# Side-chain changes in a minibinder against a Limosilactobacillus patatin family protein

Target sequence, possibly a single domain of the patatin family protein: MTKSNDKIQKEIKELRSDFYIYSSLIILTIAGFCLRNMIPWSWLKAIINFLFIGSVFELGRSIDKYLKLRKQLK

Starting design, a 90-residue minibinder: SPEEEDEAMIEEMKSLIAILEKKLAKLKSGGSLSRSERKEHHLAGIALSILAAAVLNNPNPELHKKFDELGDKMFKVIAEIAEQIAAANQ

The predicted pose of the binder on its target:
């Protein structure tokens, strides 16, 4: 039935949105590391580190789920 | 006015902290964050980055003092959220 595949494809589209968001966050946090000499607040530098690590983790989770959902298509 | 803009920045910072505290409370009660809530957590980081840039360009020393105090609080909340997520993944 096509209804199950439609739900899977909708989930994949939502994962694409997550890819762009977390990839953008990784790029922004790398830029933050490059500009860290301009940041006077140590707590902000630490928060940027947490954002980077979290974004990498969430991007990895999104890739894993995408691959699993792609195997279910057919 | 400049003073109204400074207070708006502080209120926005407080709002971001409240969002994070709500997520921490949910994690401490044994709940988990949905995909949407995890995304909201990361988007709050973007909003904070924009706000920090605005504060850097503002010469008001009282604004910097309040922002620094709230920033220390925000860091503690974020660190606790990270600990709860790590414990849940054990």
């Amino acid at each position: 039935m096509t209804k199950s595949n439609d739900k899977i494809q909708k989930e994949i589209k939502e994962l694409r949105s997550d890819f762009y968001i977390y990839s953008s966050l990784i790029i922004l946090t790398i830029a933050g590391f490059c500009l860290r000499n301009m940041i006077p607040w140590s707590w902000l530098k630490a928060i940027i580190n947490f954002l980077f690590i979290g974004s990498v983790f969430e991007l990895g989770r999104s890739i894993d789920k995408y691959l699993k959902l792609r195997k279910q298509l057919k | 006015s400049p003073e109204e803009e400074d207070e708006a920045m502080i209120e926005e910072m407080k709002s971001l902290i409240a969002i994070l505290e709500k997520k921490l409370a949910k994690l401490k009660s044994g709940g988990s964050l949905s995909r949407s809530e995890r995304k909201e957590h990361h988007l709050a980081g973007i909003a904070l980055s924009i706000l920090a840039a605005a504060v850097l360009n503002n010469p008001n020393p009282e604004l910097h003092k309040k922002f620094d105090e709230l920033g220390d609080k925000m860091f503690k909340v974020i660190a606790e959220i990270a600990e709860q997520i790590a414990a849940a993944n054990q």

The target site is mostly helical. Its charged end includes Glu14, Asp18 and Glu58, and its largely nonpolar middle includes Ile21, Tyr22, Leu25, Leu28, Ile47 and Phe50. At the other end lie Trp43 and the loop residues Pro40 and Trp41. The binder meets this surface mainly with helices 2 and 3.

All structures and binding outcomes described here come from computation, not from experiment.

## Around target Trp43, Phe50 and Leu51

With Asp72→Lys in helix 3, the design is expected to be a stronger binder than the start. Aspartate only grazes target Trp43, whereas lysine rests against it, probably because its longer hydrocarbon stem can reach the indole ring. The change is carried forward.

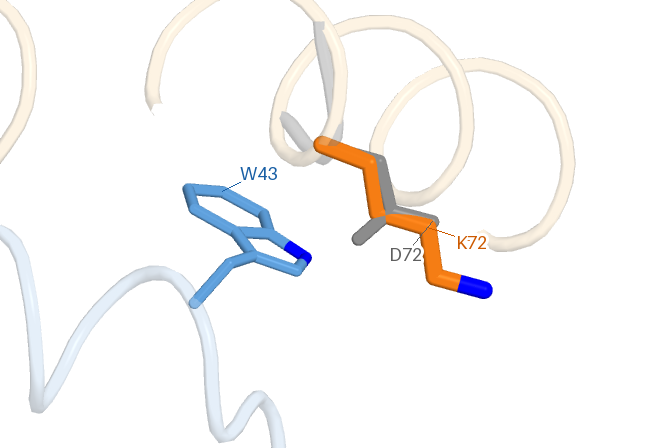
Asp72→Lys beside target Trp43, with the old side chain in gray, the new one in orange and the target in blue. Each close-up shows one of several predicted models, with close polar atoms joined by dashes; the text follows the consensus of the predictions, so the two can differ.

Gly45→Tyr in helix 2 leaves predicted binding about the same. Glycine hardly reaches target Leu51, while tyrosine contacts Leu28 and Leu51 and hydrogen-bonds to the Leu28 backbone. Binder Arg38 loses its salt bridge to target Glu58, which may cancel the gain. Gly45 stays.

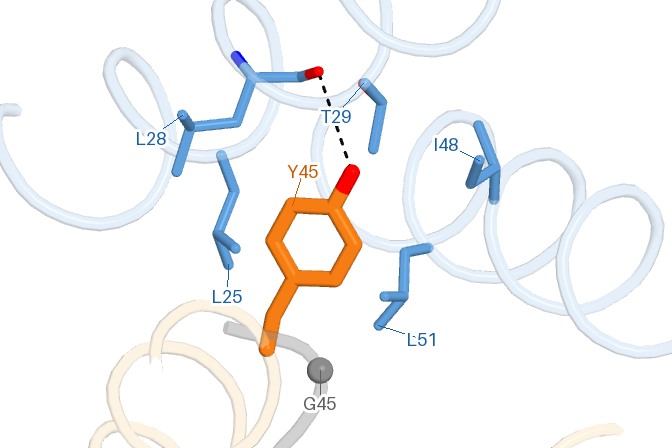
Gly45→Tyr with target Leu25, Leu28, Thr29, Ile48 and Leu51.

Predicted binding is much stronger after His41→Phe in helix 2, and this variant becomes the best design so far. Histidine has no stable target contact, and phenylalanine merely brushes target Leu51. Elsewhere, binder Leu43 gains contact with target Ile21, and binder Met74 with target Ile47. The helices may settle differently, but the contacts at position 41 do not explain so large an effect.

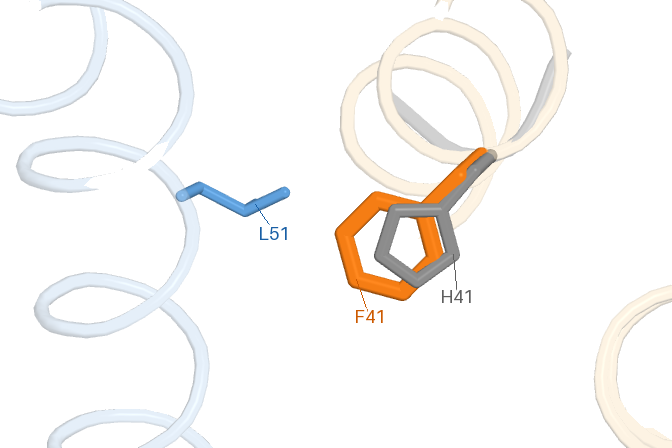
His41→Phe near target Leu51.

Ala79→Leu in helix 3 makes little difference to predicted binding. Leucine lies against target Phe50, which alanine only skims, but binder Ala82 loses its contact with that ring. One contact seems to replace another, and Ala79 is retained.

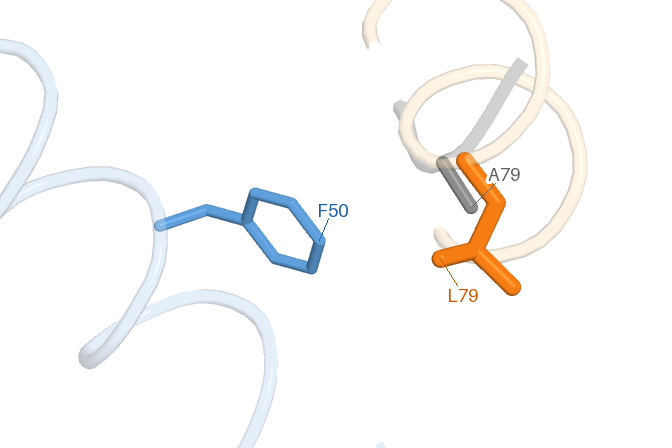
Ala79→Leu beside target Phe50.

The Phe41→Leu variant is expected to bind about as strongly as the best design so far. The faint contact with target Leu51 disappears, and binder His42 no longer packs against target Ser55. An aromatic ring thus appears unnecessary at position 41, although Phe41 stays.

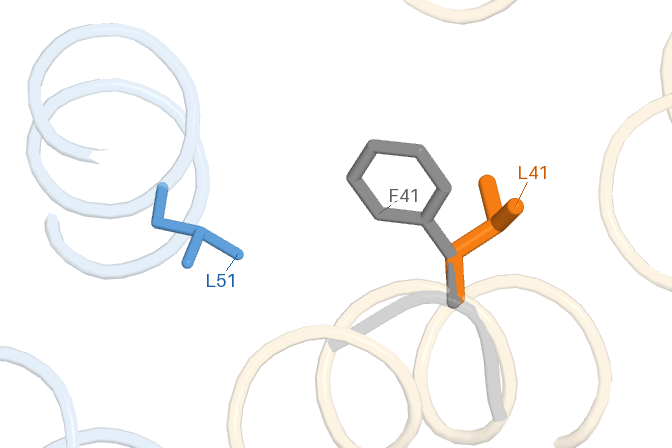
Phe41→Leu near target Leu51.

Ala44→Val in helix 2 is expected to give a weaker binder and is set aside. Neither residue makes lasting contact with the target, so the interface offers no explanation. Valine, branched at its β-carbon, may suit the helix less well or crowd the binder's own fold.

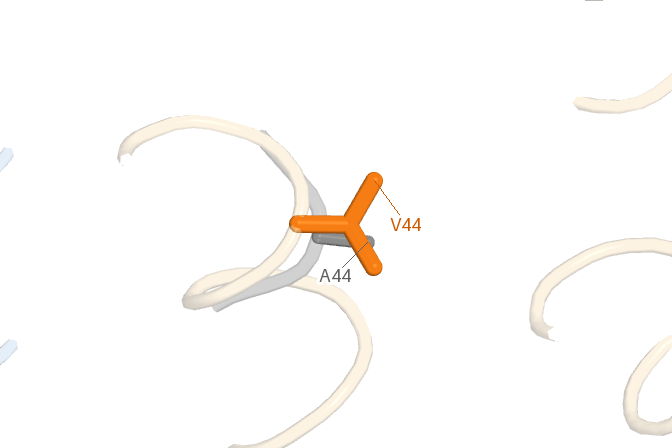
Ala44→Val, with no target residue near enough to be drawn.

## The tryptophan patch and the surface around target Tyr22

With Leu56→Asn in helix 2, predicted binding is weaker. Leucine covers target Pro40 and Trp41, whereas the polar asparagine keeps only Trp41. Binder Ala52 gains contact with that tryptophan, but binder Leu43 and Met74 part from target Ile21 and Ile47, respectively. Reduced nonpolar packing is the likely cost, and Leu56 is kept.

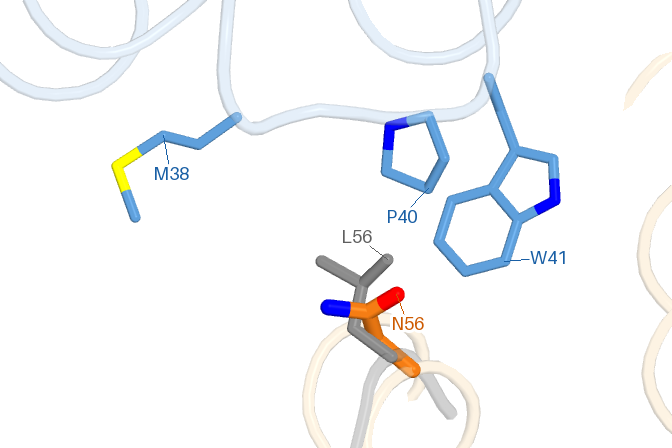
Leu56→Asn with target Met38, Pro40 and Trp41.

The Asp68→Phe variant, changed in helix 3, is expected to be a far weaker binder. Aspartate sits against target Trp41 and hydrogen-bonds to Trp43. With phenylalanine the complex cannot be modelled reliably, so its contacts are unknown; the ring may be too bulky beside the tryptophans. Asp68 remains.

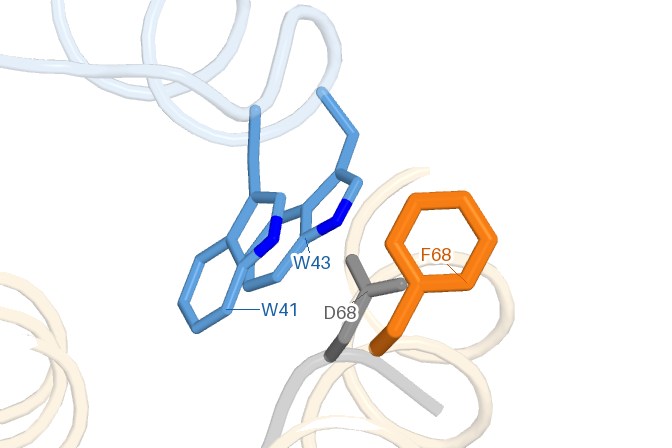
Asp68→Phe with target Trp41 and Trp43.

His42→Ala in helix 2 makes predicted binding stronger and is carried forward. Histidine touches target Tyr22, Leu25, Gly54 and Ser55 and hydrogen-bonds to the Ser55 backbone. Alanine keeps only Tyr22. Meanwhile, binder Ile46 gains packing with target Leu28, and binder Arg38 loses packing with target Glu58. Removing a bulky polar group may let the helix sit more comfortably, outweighing the lost contacts.

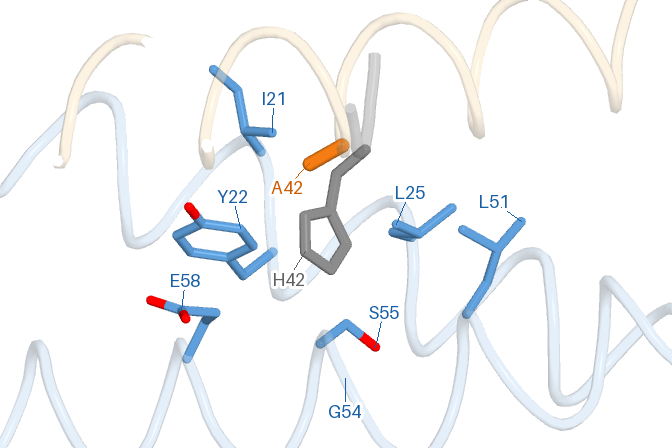
His42→Ala with target residues including Tyr22, Leu25, Gly54 and Ser55.

Predicted binding is far weaker with Phe67→Ser in helix 3. Phenylalanine lies against target Trp41 and Trp43, while the serine variant has no dependable placement on the target. A small polar side chain presumably cannot cover these broad rings. The change is dropped.

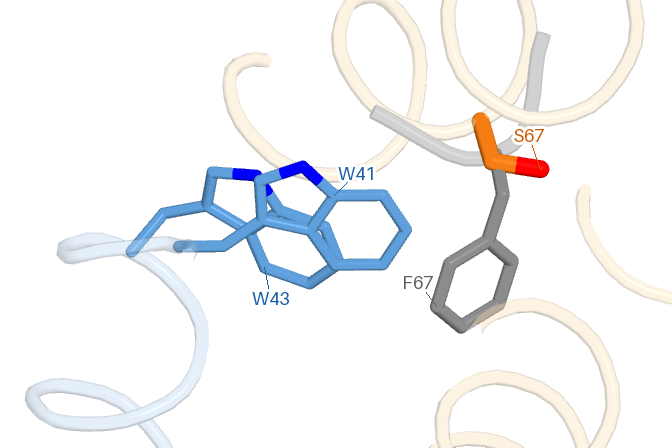
Phe67→Ser with target Trp41 and Trp43.

## Target Leu28 and the flanking aromatic residues

Ser49→Leu in helix 2 is expected to yield a stronger binder, which becomes the best design so far. Serine scarcely reaches target Leu28, whereas leucine packs against both Leu28 and Ile48, plausibly filling space that serine leaves open. Binder Lys39 and Phe75 also gain contact with target Tyr22 and Trp43, respectively. In exchange, binder Arg35 loses its packing and salt bridge with target Glu14, and binder Lys72 leaves target Trp43.

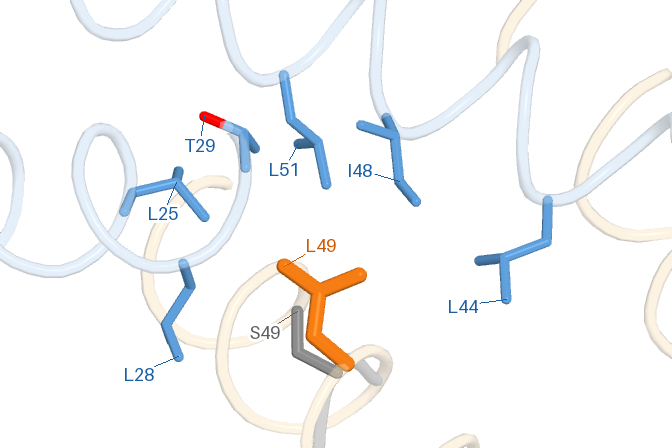
Ser49→Leu with target residues including Leu28, Leu44 and Ile48.

After Ala42→Val, predicted binding is much weaker, so Ala42 stays. Valine keeps target Tyr22 and adds Leu25, and packing returns between binder Arg38 and target Glu58 and between binder Lys72 and target Trp43. However, binder Lys39 loses its hydrogen bond to target Ser17 and its contact with Tyr22. As with histidine, a side chain larger than alanine may disturb the seating of helix 2.

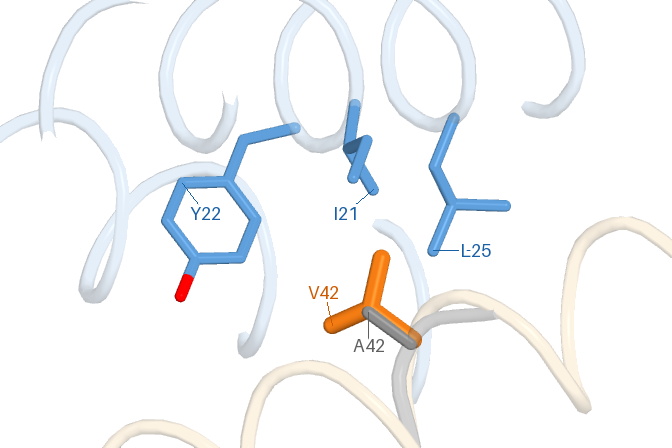
Ala42→Val with target Ile21, Tyr22 and Leu25.

Phe67→Tyr leaves predicted binding essentially unchanged and is not adopted. Either ring contacts target Trp41 and Trp43, although with tyrosine binder Leu48 loses contact with target Leu44. Set beside the serine variant, this suggests that the large ring matters and an added hydroxyl is tolerated.

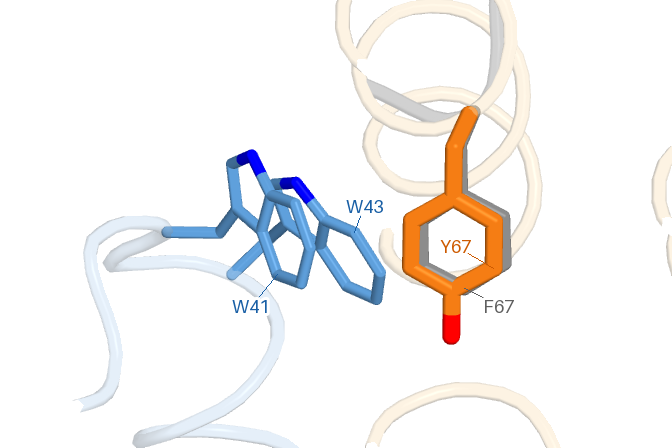
Phe67→Tyr with target Trp41 and Trp43.

With Asp68→Ile, predicted binding is similar to that of the best design so far, which keeps Asp68. Isoleucine still touches target Trp41 but gives up the hydrogen bond to Trp43. Binder Ala52, His64 and Lys72 gain contact with target Leu44, Trp41 and Trp43, respectively, while binder Leu48 loses target Leu44 and binder Phe75 loses target Trp43. The hydrogen bond seems replaceable, which points to size or shape as the difficulty with phenylalanine here.

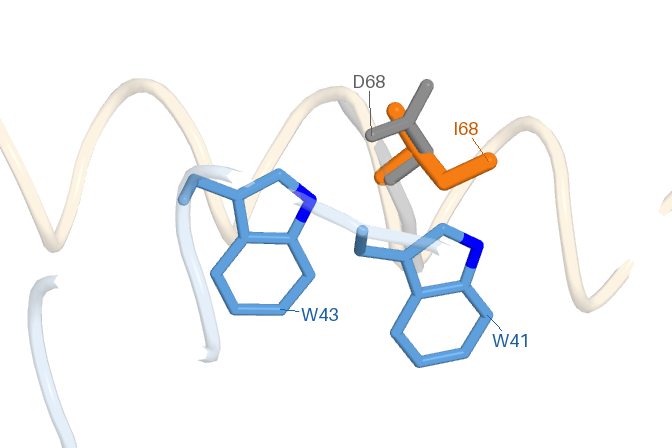
Asp68→Ile with target Trp41 and Trp43.

The Leu49→Gln variant is expected to be a comparable binder, and Leu49 is retained. Glutamine keeps the contact with target Leu28 but not with Ile48. Since a polar side chain of similar size serves as well as leucine, reaching Leu28 may matter more than being strictly nonpolar.

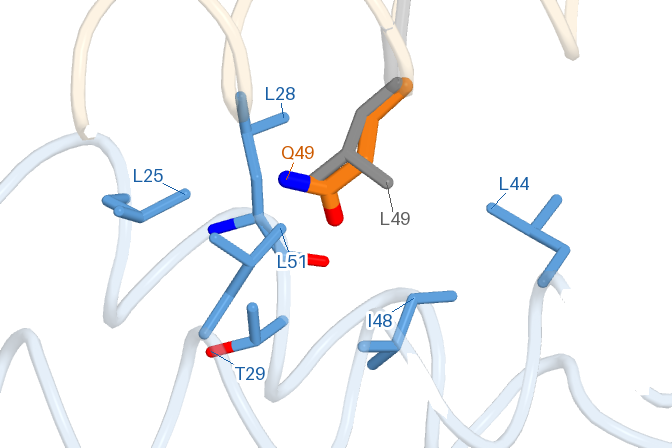
Leu49→Gln with target residues including Leu28, Leu44 and Ile48.

## The edge beside target Phe50

Predicted binding is weaker with Phe41→Trp, which is not kept. In the best design so far, Phe41 now rests on target Phe50, whereas tryptophan contacts target Leu51 and Gly54 instead. The larger ring may be forced into a less favorable position between the chains.

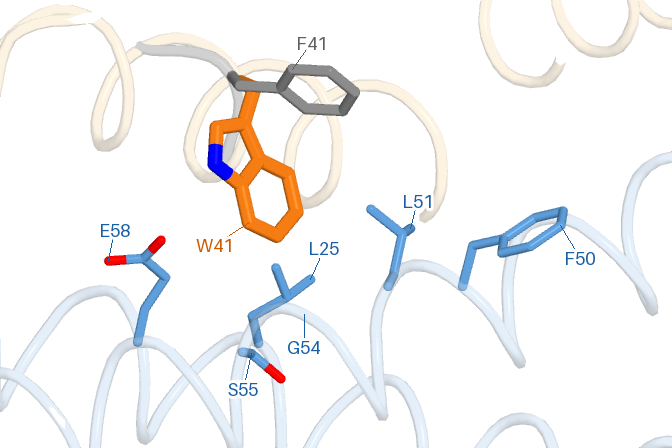
Phe41→Trp with target residues including Phe50, Leu51 and Gly54.

Phe41→Asn has little effect on predicted binding, and Phe41 stays. Asparagine gives up target Phe50 and forms no stable contact in its place. Together with the leucine variant, this suggests that the earlier gain owes more to removing histidine than to packing by phenylalanine, though the surrounding design differs between these comparisons.

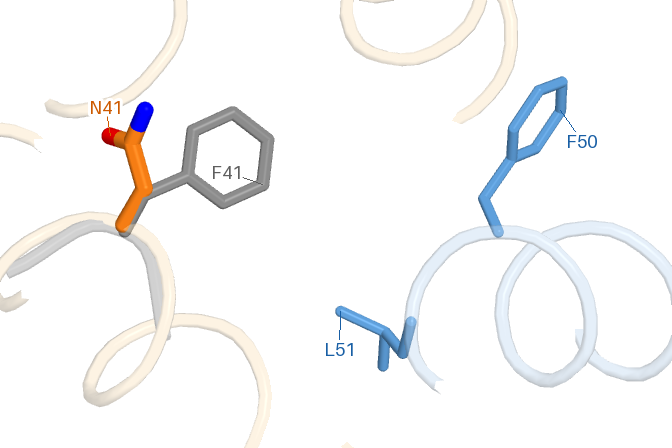
Phe41→Asn with target Phe50 and Leu51.

## The interface as a whole

The best design overall carries His41→Phe + His42→Ala + Ser49→Leu + Asp72→Lys. It is expected to be a much stronger binder than the start, and its interface is modelled with confidence.

Final sequence: SPEEEDEAMIEEMKSLIAILEKKLAKLKSGGSLSRSERKEFALAGIALLILAAAVLNNPNPELHKKFDELGKKMFKVIAEIAEQIAAANQ

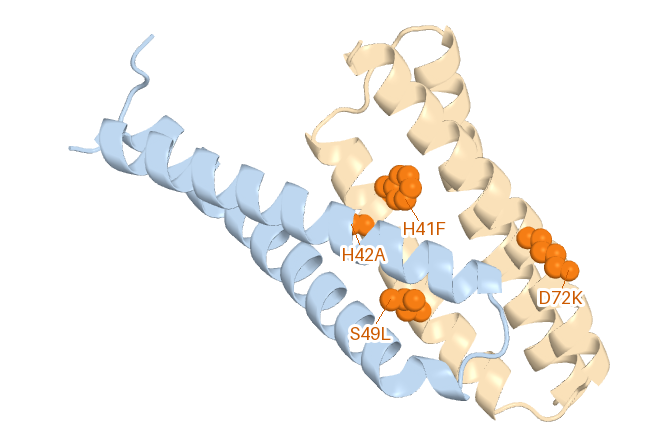
The final complex, with the target in pale blue, the binder in pale orange and side chains that differ from the start as orange spheres.

At the target's Pro40, Trp41 and Trp43 patch, the predictions favor nonpolar cover from binder Leu56 and an aromatic ring, Phe or Tyr, at position 67. Binder position 68 accepts Asp or Ile, and Lys is preferred to Asp at 72, although its contact with target Trp43 does not persist.

Across the middle of the site, they favor a small alanine at binder position 42 and a side chain at 49 long enough to reach target Leu28, such as Leu or Gln. Binder position 41 accepts Phe, Leu or Asn. Binder Ile46, Leu48, Met74, Phe75 and Ile78 supply further nonpolar packing. At the charged end, binder Arg35 and Lys39 form salt bridges with target Asp18, as binder Arg38 does with target Glu58. These further packing and charged positions are not varied, so their roles rest on the modelled structure alone.

The predictions disfavor His or Trp at binder position 41, His or Val at 42, Val at 44, Asn at 56, Ser at 67 and Phe at 68. Added bulk at 45 or 79 brings no computed benefit, so how well a side chain fits appears to matter more than how much of the target it touches.